A tyrosine on one helix of the target sits among the hydrophobic side chains of an antibody's long CDR-H3 loop, while a glutamate-rich stretch of the site faces the other loops. The target is an HTH marR-type domain-containing protein from Bacillaceae, and the binder is an Fv.

Target: MNTFNNNILESFSEINRAIYKLEKLEADKHGITVVQLKTIYHINLNPNIGLSELAEKLRLTNSTVSGVVDRLVQNNFVERVIPHTDRRAISLLLSKKGEELLETIFSSDNTTITRLNGLLEIPEEEIQHLLRLHKLVLSKLKFQEEKI

Starting design: VH: QVQLVQSGAEVKKPGASVKVSCKASGYSFTGYKDHWVRQAPGQGLEWMGTIRSSGGTTNYAQKFQGRVSMTRDTSTSTVYMELSSLRYEDTAVYYCARREIDLFLILFAGEIKLEDYWGQGTLVTVSS VL: QSVLTQPASVSGSPGQSITISCTGTSSDVEGLYAVSWYQQHPGKAPKLMIYEDDKRPSGVSSRFSGSKSGNTASLTISGLQAEDEADYYCFSLAGNNTYVFGGGTKLTVL

Structure prediction before any mutation:
Amino acid sequence: MNTFNNNILESFSEINRAIYKLEKLEADKHGITVVQLKTIYHINLNPNIGLSELAEKLRLTNSTVSGVVDRLVQNNFVERVIPHTDRRAISLLLSKKGEELLETIFSSDNTTITRLNGLLEIPEEEIQHLLRLHKLVLSKLKFQEEKI
Amino acid sequence: QVQLVQSGAEVKKPGASVKVSCKASGYSFTGYKDHWVRQAPGQGLEWMGTIRSSGGTTNYAQKFQGRVSMTRDTSTSTVYMELSSLRYEDTAVYYCARREIDLFLILFAGEIKLEDYWGQGTLVTVSS
Amino acid sequence: QSVLTQPASVSGSPGQSITISCTGTSSDVEGLYAVSWYQQHPGKAPKLMIYEDDKRPSGVSSRFSGSKSGNTASLTISGLQAEDEADYYCFSLAGNNTYVFGGGTKLTVL
Repeated sequence: MNTFNNNILESFSEINRAIYKLEKLEADKHGITVVQLKTIYHINLNPNIGLSELAEKLRLTNSTVSGVVDRLVQNNFVERVIPHTDRRAISLLLSKKGEELLETIFSSDNTTITRLNGLLEIPEEEIQHLLRLHKLVLSKLKFQEEKI
Repeated sequence: QVQLVQSGAEVKKPGASVKVSCKASGYSFTGYKDHWVRQAPGQGLEWMGTIRSSGGTTNYAQKFQGRVSMTRDTSTSTVYMELSSLRYEDTAVYYCARREIDLFLILFAGEIKLEDYWGQGTLVTVSS
Repeated sequence: QSVLTQPASVSGSPGQSITISCTGTSSDVEGLYAVSWYQQHPGKAPKLMIYEDDKRPSGVSSRFSGSKSGNTASLTISGLQAEDEADYYCFSLAGNNTYVFGGGTKLTVL
């Protein structure tokens, strides 16, 4: 009998939609998709990352990521490099255009940052109660919490 | 990377005030809180207060309520702590500390990178 | 929780494991707020070793681990080394959006 879950699941769904909307607003400013922006960001964090590791970080299939990377290379955001030490590996680096994109995003005038900073105005005691309740909800869904 | 650089050592008389600055340099995200912590000679760490990056909301330890003021100047990336009505027991090293979370790393990568930065400390000596 | 209680000192031999405790007063029925641990060598600023009870910042050795059960947080250092000799402080929310450090624990490596 499913008598309880409406308010909790509805709230999570609304929060997820709000987060995606922030991601999409940021990506739209630069004429790219959310997946493309996330890909650029992951390559920035891990210069010389290979395709399989990138797919794991994006939680996408290798074929999907390959297509996303193809488009980013075509649009000059990302470069492929074949390492001298392993001719079968493909390493991914940001182009100058990709680096400049991230510099623009990290500017202090970014409205996405302003909205995210609003979360930091929640009283700390309330934040800690919220996080405890999230952990409790996860335990009732019977997933072990991933440690990162 | 962020570096926090504090103003130099000061010598003050009882009853005076001191204002310590803490300037952030380097790349910084806006999702952070700045803490002020002091340490008297041979003693432990004592939390004085926080100032948030957004809105400038402050919270002070009860012990310092009414004597401490924390402010920020976003144009210079500088946070200030002013302690008034100084006493001999206020002699201490005063630290600013910043915890940053890369909000875009969380948003776009789903990964957490927490950075904890401390200034070098500012010795404030209260003596006659 | 207005007070975090730590032992004044602990000691251990190189290669051994030691545990430093941090005990607070319960905030009603919910236990201790999220705990951080700081390491401080003489004349240096503190360094964050553990946050949110058991998480390590980047660059902190996996020899350092944290845990929390009820009203007690613990910092465990495995494979003890000479450079681990330092003062260790727990740090947590103290209510009314204020924070508190524990009294500190001097770790001596014998």

All structures and binding effects here are computed, not measured, and may be mistaken. Numbering runs sequentially along each chain. Binder residues carry VH or VL; unlabelled residues, such as that tyrosine, Y41, belong to the target. Each candidate is built on and compared with the current lead, initially the starting design.

## Candidate 1

VH K33I+R52N+S54Y leaves predicted binding about the same. The new tyrosine reaches beyond N117 to T114, G118 and E121, and the asparagine keeps a hydrogen bond to the L120 backbone. However, the arginine's packing and the VH K33 salt bridge to E124 disappear, so gains and losses may cancel.

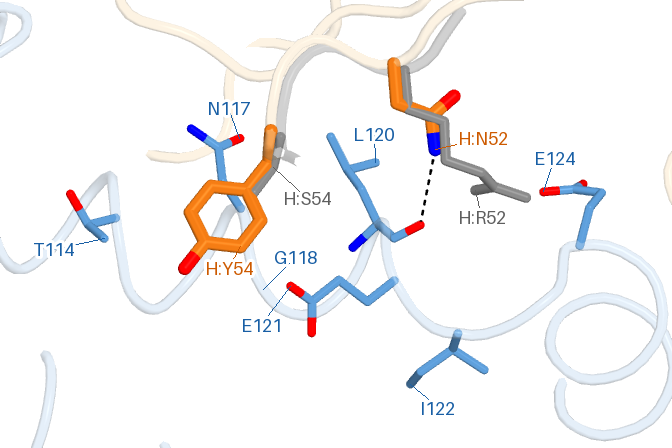
VH S54Y+R52N near target N117, L120 and E121, with old side chains gray, new ones orange and target residues blue. The close-ups each come from a single predicted structure, whose polar contacts are dashed; the discussion ignores those that don't recur across predictions.

## Candidate 2

VH K33R+E111Q + VL L93K is predicted to impair binding. The E124 salt bridge passes from VH position 33 to the new lysine, and the glutamine settles against L45. Meanwhile VL Y33 and VL A34 lose Q128, and VL N96 loses its hydrogen bond to E125, which may explain the cost.

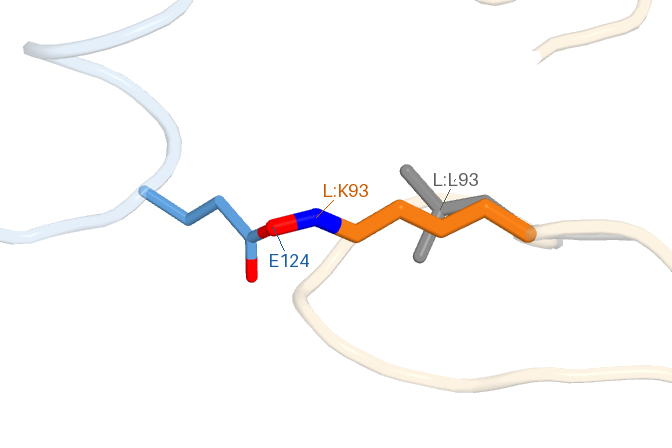
VL L93K beside target E124, with the old binder laid onto the new pose.

## Candidate 3

VH A109G makes little difference to the prediction. The alanine only grazes Y41, H42 and L45, so there is probably little to lose when glycine gives up those contacts.

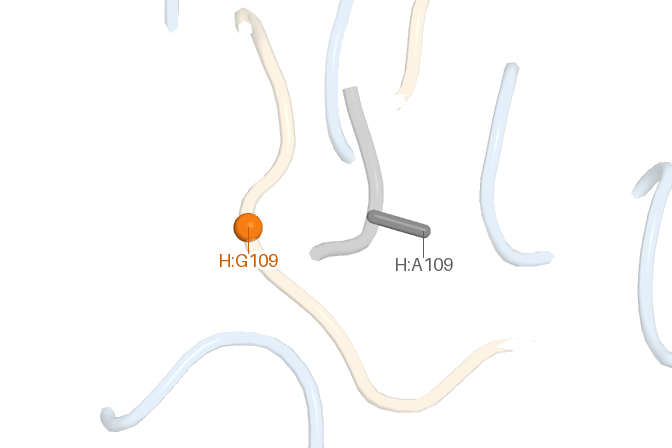
VH A109G, with the old binder overlaid on the new pose and no target residue close enough to draw.

## Candidate 4

VH D102Y+F104W + VL N97I comes out far behind in the prediction. In the lead, VH D102 brushes Y41, VH F104 nestles among Y41, I105, F106, T112 and I113, and VL N97 touches P123 and hydrogen-bonds to the E124 backbone. The candidate cannot be placed reliably, so its contacts are unknown. Tryptophan may overfill its space, but any of the swaps could contribute.

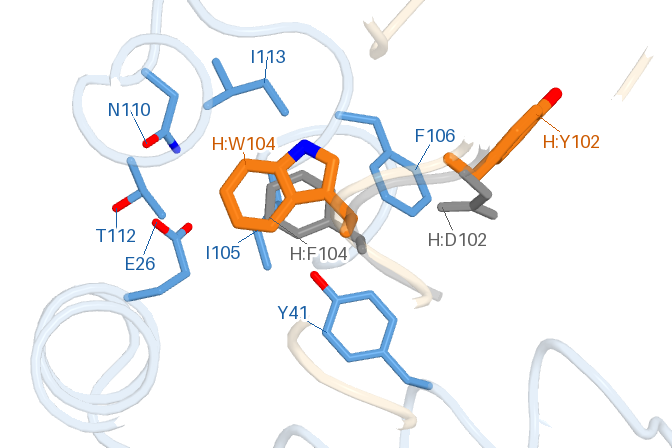
VH F104W+D102Y with target Y41, I105, F106 and I113.

## Candidate 5

VH G31A+L107K+E111D is expected to hurt. Alanine gains contact with L120, lysine lies against I19 where leucine met E23, and aspartate loses the glutamate's faint contacts. Placing a charge beside hydrophobic I19 could be costly, although that swap is not isolated.

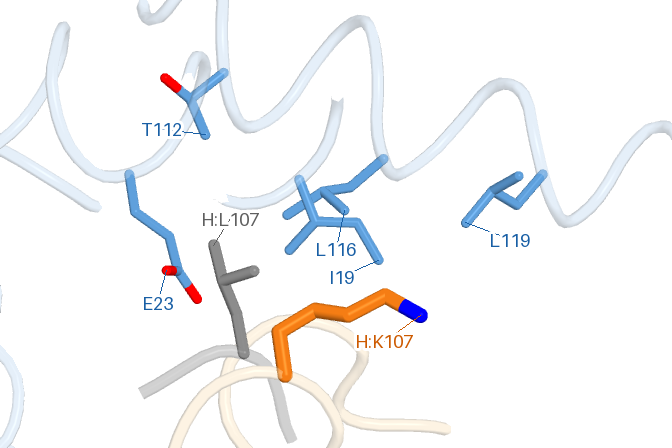
VH L107K near target I19, E23 and L116.

## Candidate 6

VL E30D+L93R+G95N falls behind in the prediction. The shorter aspartate loses a hydrogen bond to H129 and a salt bridge to R132, while asparagine finds no steady partner. Arginine pairs with E124, replacing leucine's packing against E124 and E125, but the same VL contacts with Q128 and E125 vanish as in candidate 2.

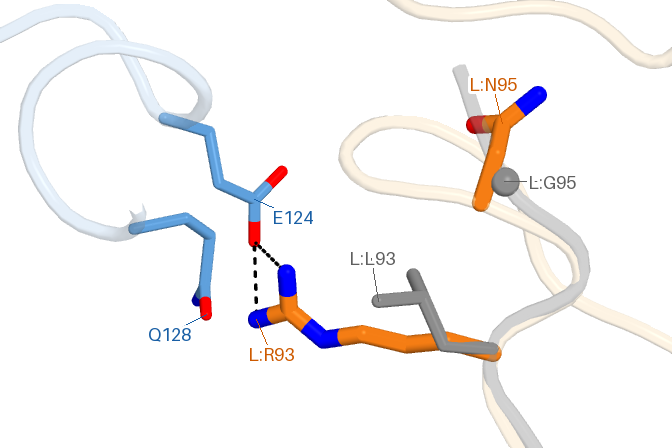
VL L93R+G95N near target E124 and Q128, with the old binder overlaid on the new pose.

## Candidate 7

With VL G95F, predicted binding holds steady. Neighbouring VL N97 gains contacts with E125, but the ring itself only skims that residue, as glycine does. Extra bulk apparently finds little surface to use here.

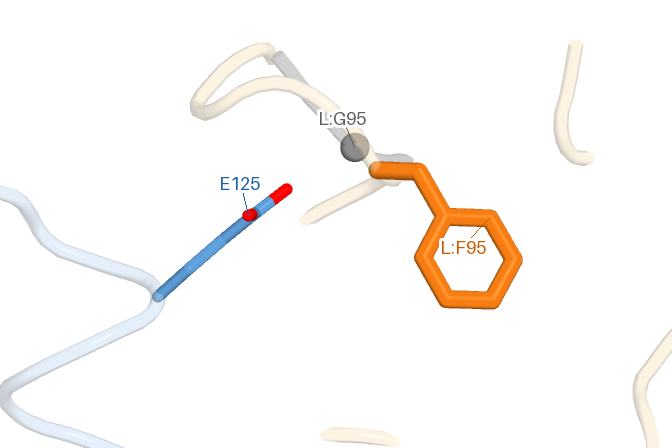
VL G95F beside target E125.

## Candidate 8

VH Y27F+F29L+L105D comes out level in the prediction. VH position 27 still rests on F106, while VH position 29 lets go of it. Aspartate gives up leucine's contact with L45 but adds a hydrogen bond to Y41, possibly offsetting the lost packing.

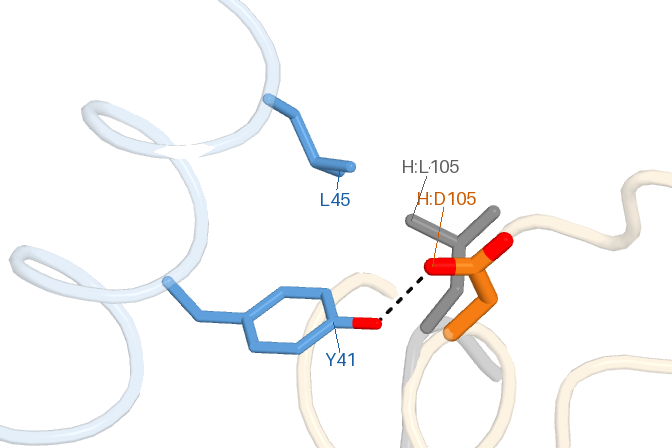
VH L105D with target Y41 and L45.

## Candidate 9

VL A34T is expected neither to help nor to hurt. Threonine keeps the backbone hydrogen bond to Q128 and adds packing and a side-chain bond. Polar groups must give up water to pair, which may be why the extra bond brings no clear gain.

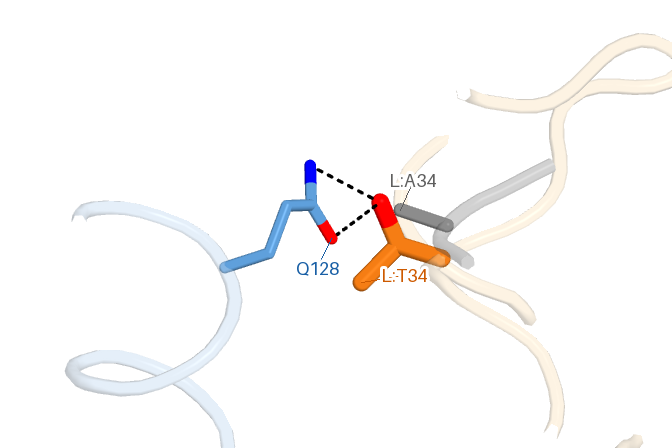
VL A34T beside target Q128.

## Candidate 10

VH L107Q is predicted to impair binding. Glutamine retains leucine's contact with E23, hydrogen-bonds to it and also reaches I19, so the contacts alone do not explain the result. Together with candidate 5, it suggests that this partly hydrophobic spot prefers a nonpolar side chain.

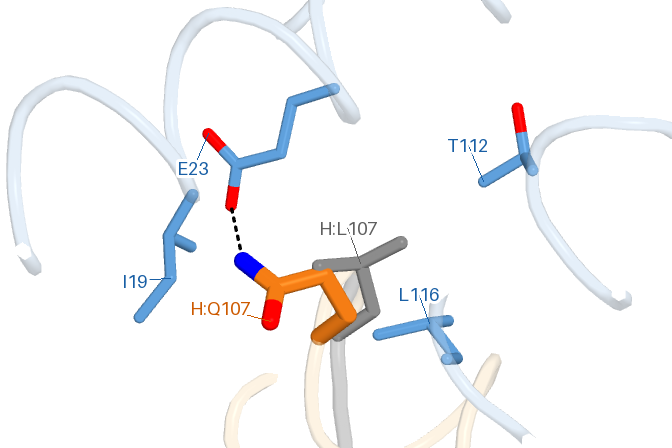
VH L107Q among target I19, E23, T112 and L116.

## Candidate 11

The prediction puts VL D54R+L93D+Y99R behind the current lead. VL position 54 has no steady contact either way. VL R99 forms a salt bridge with E124, but VL D93 brings a like charge close to that glutamate. The VL contacts with Q128 and E125 drop away again, as with lysine and arginine at VL position 93, hinting that either charge unsettles this region.

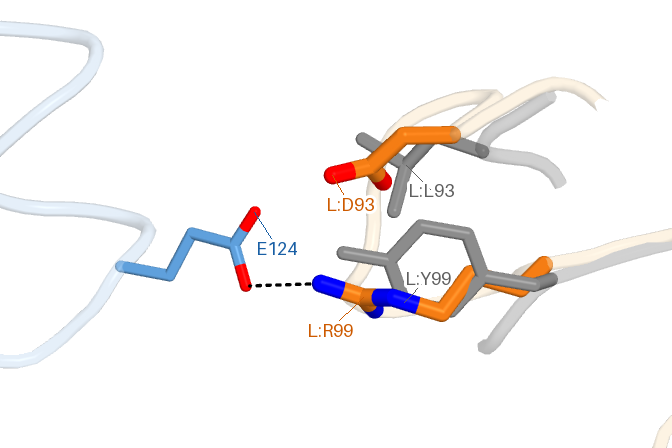
VL L93D+Y99R around target E124, with the old binder overlaid on the new pose.

## Candidate 12

VH R52K+L107F + VL L93F roughly ties in the prediction. Lysine trades arginine's packing for bonds to E124 and the I122 backbone. VH F107 spreads from E23 to L22, T112 and L116, although VH F104 loses I105 and T112. VL F93 keeps E124 and E125 and adds Q128. Both leucine positions seem to tolerate another hydrophobic residue.

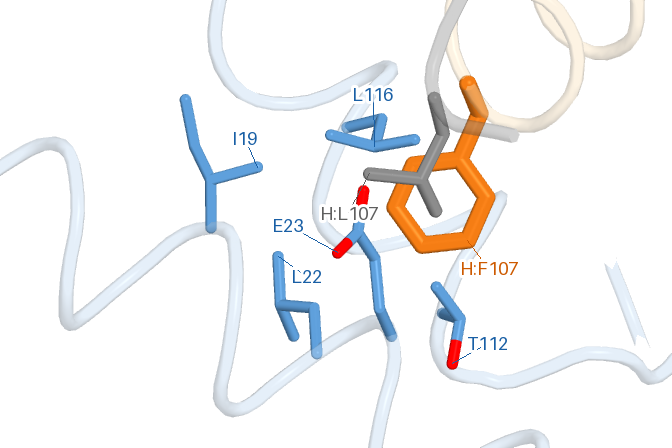
VH L107F among target L22, E23, T112 and L116.

## Candidate 13

VH F108I has no clear predicted effect. Isoleucine still meets E23, L37, K38 and Y41, and VH F104 picks up the lost contact with E26. An aromatic ring appears dispensable in this setting.

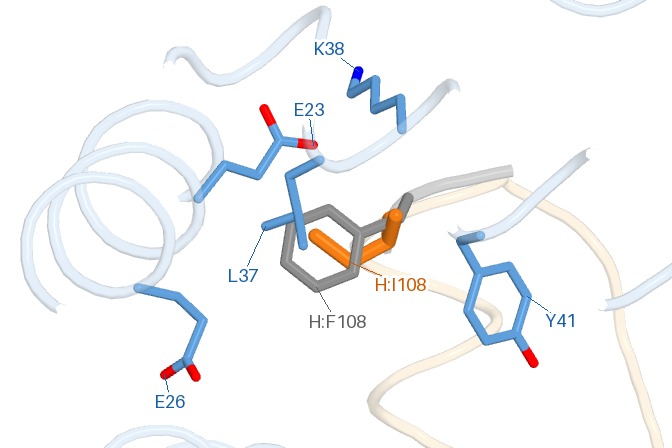
VH F108I with target E23, E26, L37, K38 and Y41.

## Candidate 14

VH F104L is predicted to improve binding greatly and becomes the current lead. Where phenylalanine presses against Y41, I105, F106, T112 and I113, leucine only lightly meets Y41, I105, F106 and L116. Elsewhere, VH E111 gains contact with L45. These contacts do not readily explain so large a gain. Perhaps the ring crowds the site and leucine lets the loop settle, which would also fit the tryptophan in candidate 4.

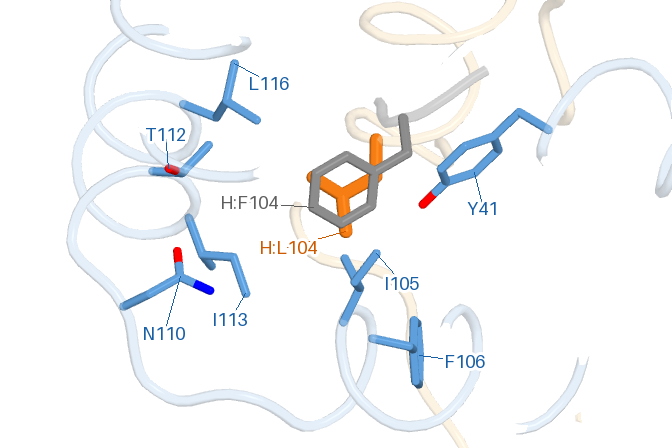
VH F104L among target Y41, I105, F106, I113 and L116.

## Candidate 15

VH T30I+F108I + VL G95T is expected to hurt badly. VH position 30 loses its backbone hydrogen bond to N117, VH position 108 loses E26, and VL position 95 still just grazes E125. VL E30 also slips off R132. The lost hydrogen bond is a plausible cause. However, VH F108I is neutral only as tested beside VH F104, which covers E26, so it may cost more here.

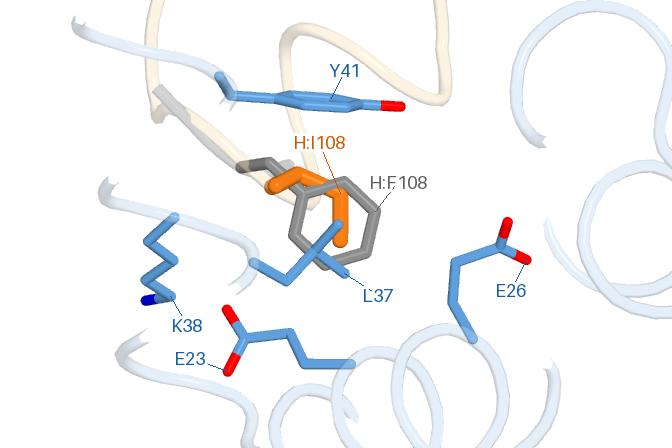
VH F108I near target E23, E26, L37, K38 and Y41.

## Candidate 16

VH R52N+S54Y+I106A comes out ahead in the prediction and becomes the current lead. Asparagine surrenders arginine's hydrogen bonds to the backbone of L120, E121 and I122, but tyrosine lies against N117 and E121, which serine hardly reaches. VH position 106 has no steady contact before or after.

The broad ring may supply the gain. Candidate 1 shares two of these swaps but removes VH K33, so keeping that salt bridge could matter, though VH positions 104 and 106 differ too.

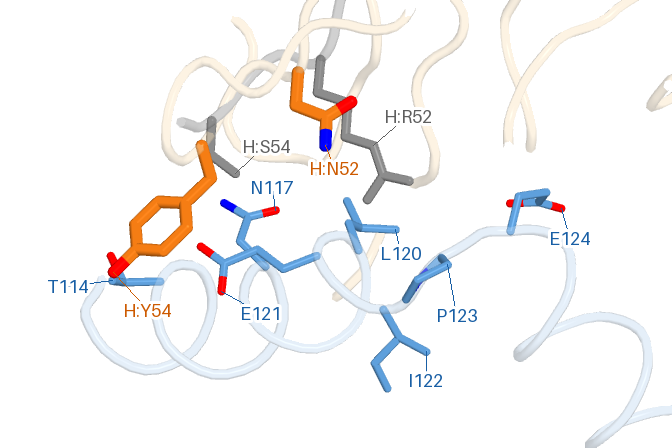
VH R52N+S54Y near target N117, L120, E121 and I122.

## Candidate 17

VL N96G leaves the prediction essentially unchanged, and the current lead stays. The hydrogen bond to E125 comes from the binder's backbone and survives with glycine, suggesting that the side chain adds little.

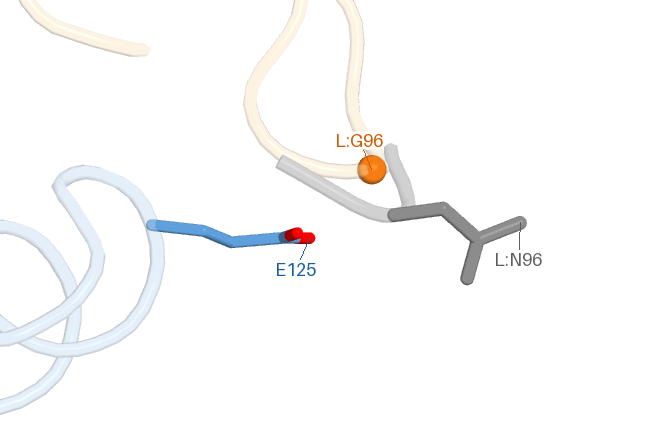
VL N96G beside target E125.

## The overall picture

The best design is candidate 16, which carries VH R52N+S54Y+F104L+I106A relative to the start. It is predicted to bind far better than the starting design, and its interface is modelled with confidence.

Final design: VH: QVQLVQSGAEVKKPGASVKVSCKASGYSFTGYKDHWVRQAPGQGLEWMGTINSYGGTTNYAQKFQGRVSMTRDTSTSTVYMELSSLRYEDTAVYYCARREIDLLLALFAGEIKLEDYWGQGTLVTVSS VL: QSVLTQPASVSGSPGQSITISCTGTSSDVEGLYAVSWYQQHPGKAPKLMIYEDDKRPSGVSSRFSGSKSGNTASLTISGLQAEDEADYYCFSLAGNNTYVFGGGTKLTVL

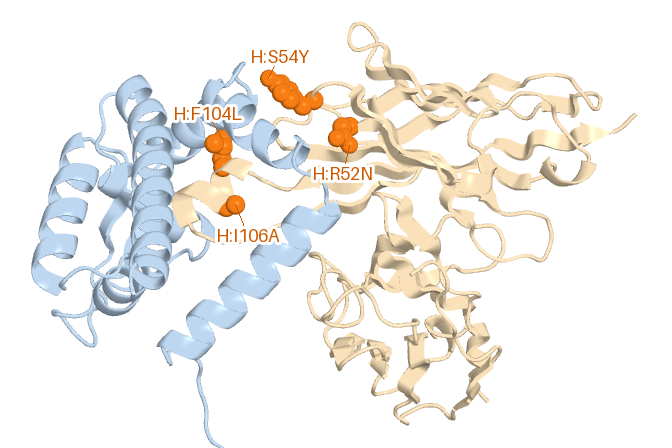
The final complex, with the target pale blue, the binder pale orange and side chains that differ from the start as orange spheres.

The predictions favor a hydrophobic CDR-H3 with carefully sized side chains. The clearest preference is leucine over phenylalanine at VH position 104, which in the final model fits against Y41, I105 and I113. VH position 107 is best kept nonpolar beside I19, E23 and L116, while VH F108 covers the surface from E23 and E26 to L37, K38 and Y41.

Along the more polar stretch, the favored combination places an aromatic VH Y54 on N117 and E121, pairs a positive VH K33 with E124, and retains VH T30. A hydrophobic residue at VL position 93 accompanies the backbone hydrogen bonds from VL A34 to Q128 and from VL N96 to E125.

The predictions argue against large rings at VH position 104, polar side chains at VH position 107 and either charge at VL position 93, although the last inference rests on combined swaps. Even beside this target's glutamates, they favor preserving the fit over adding a salt bridge at its expense.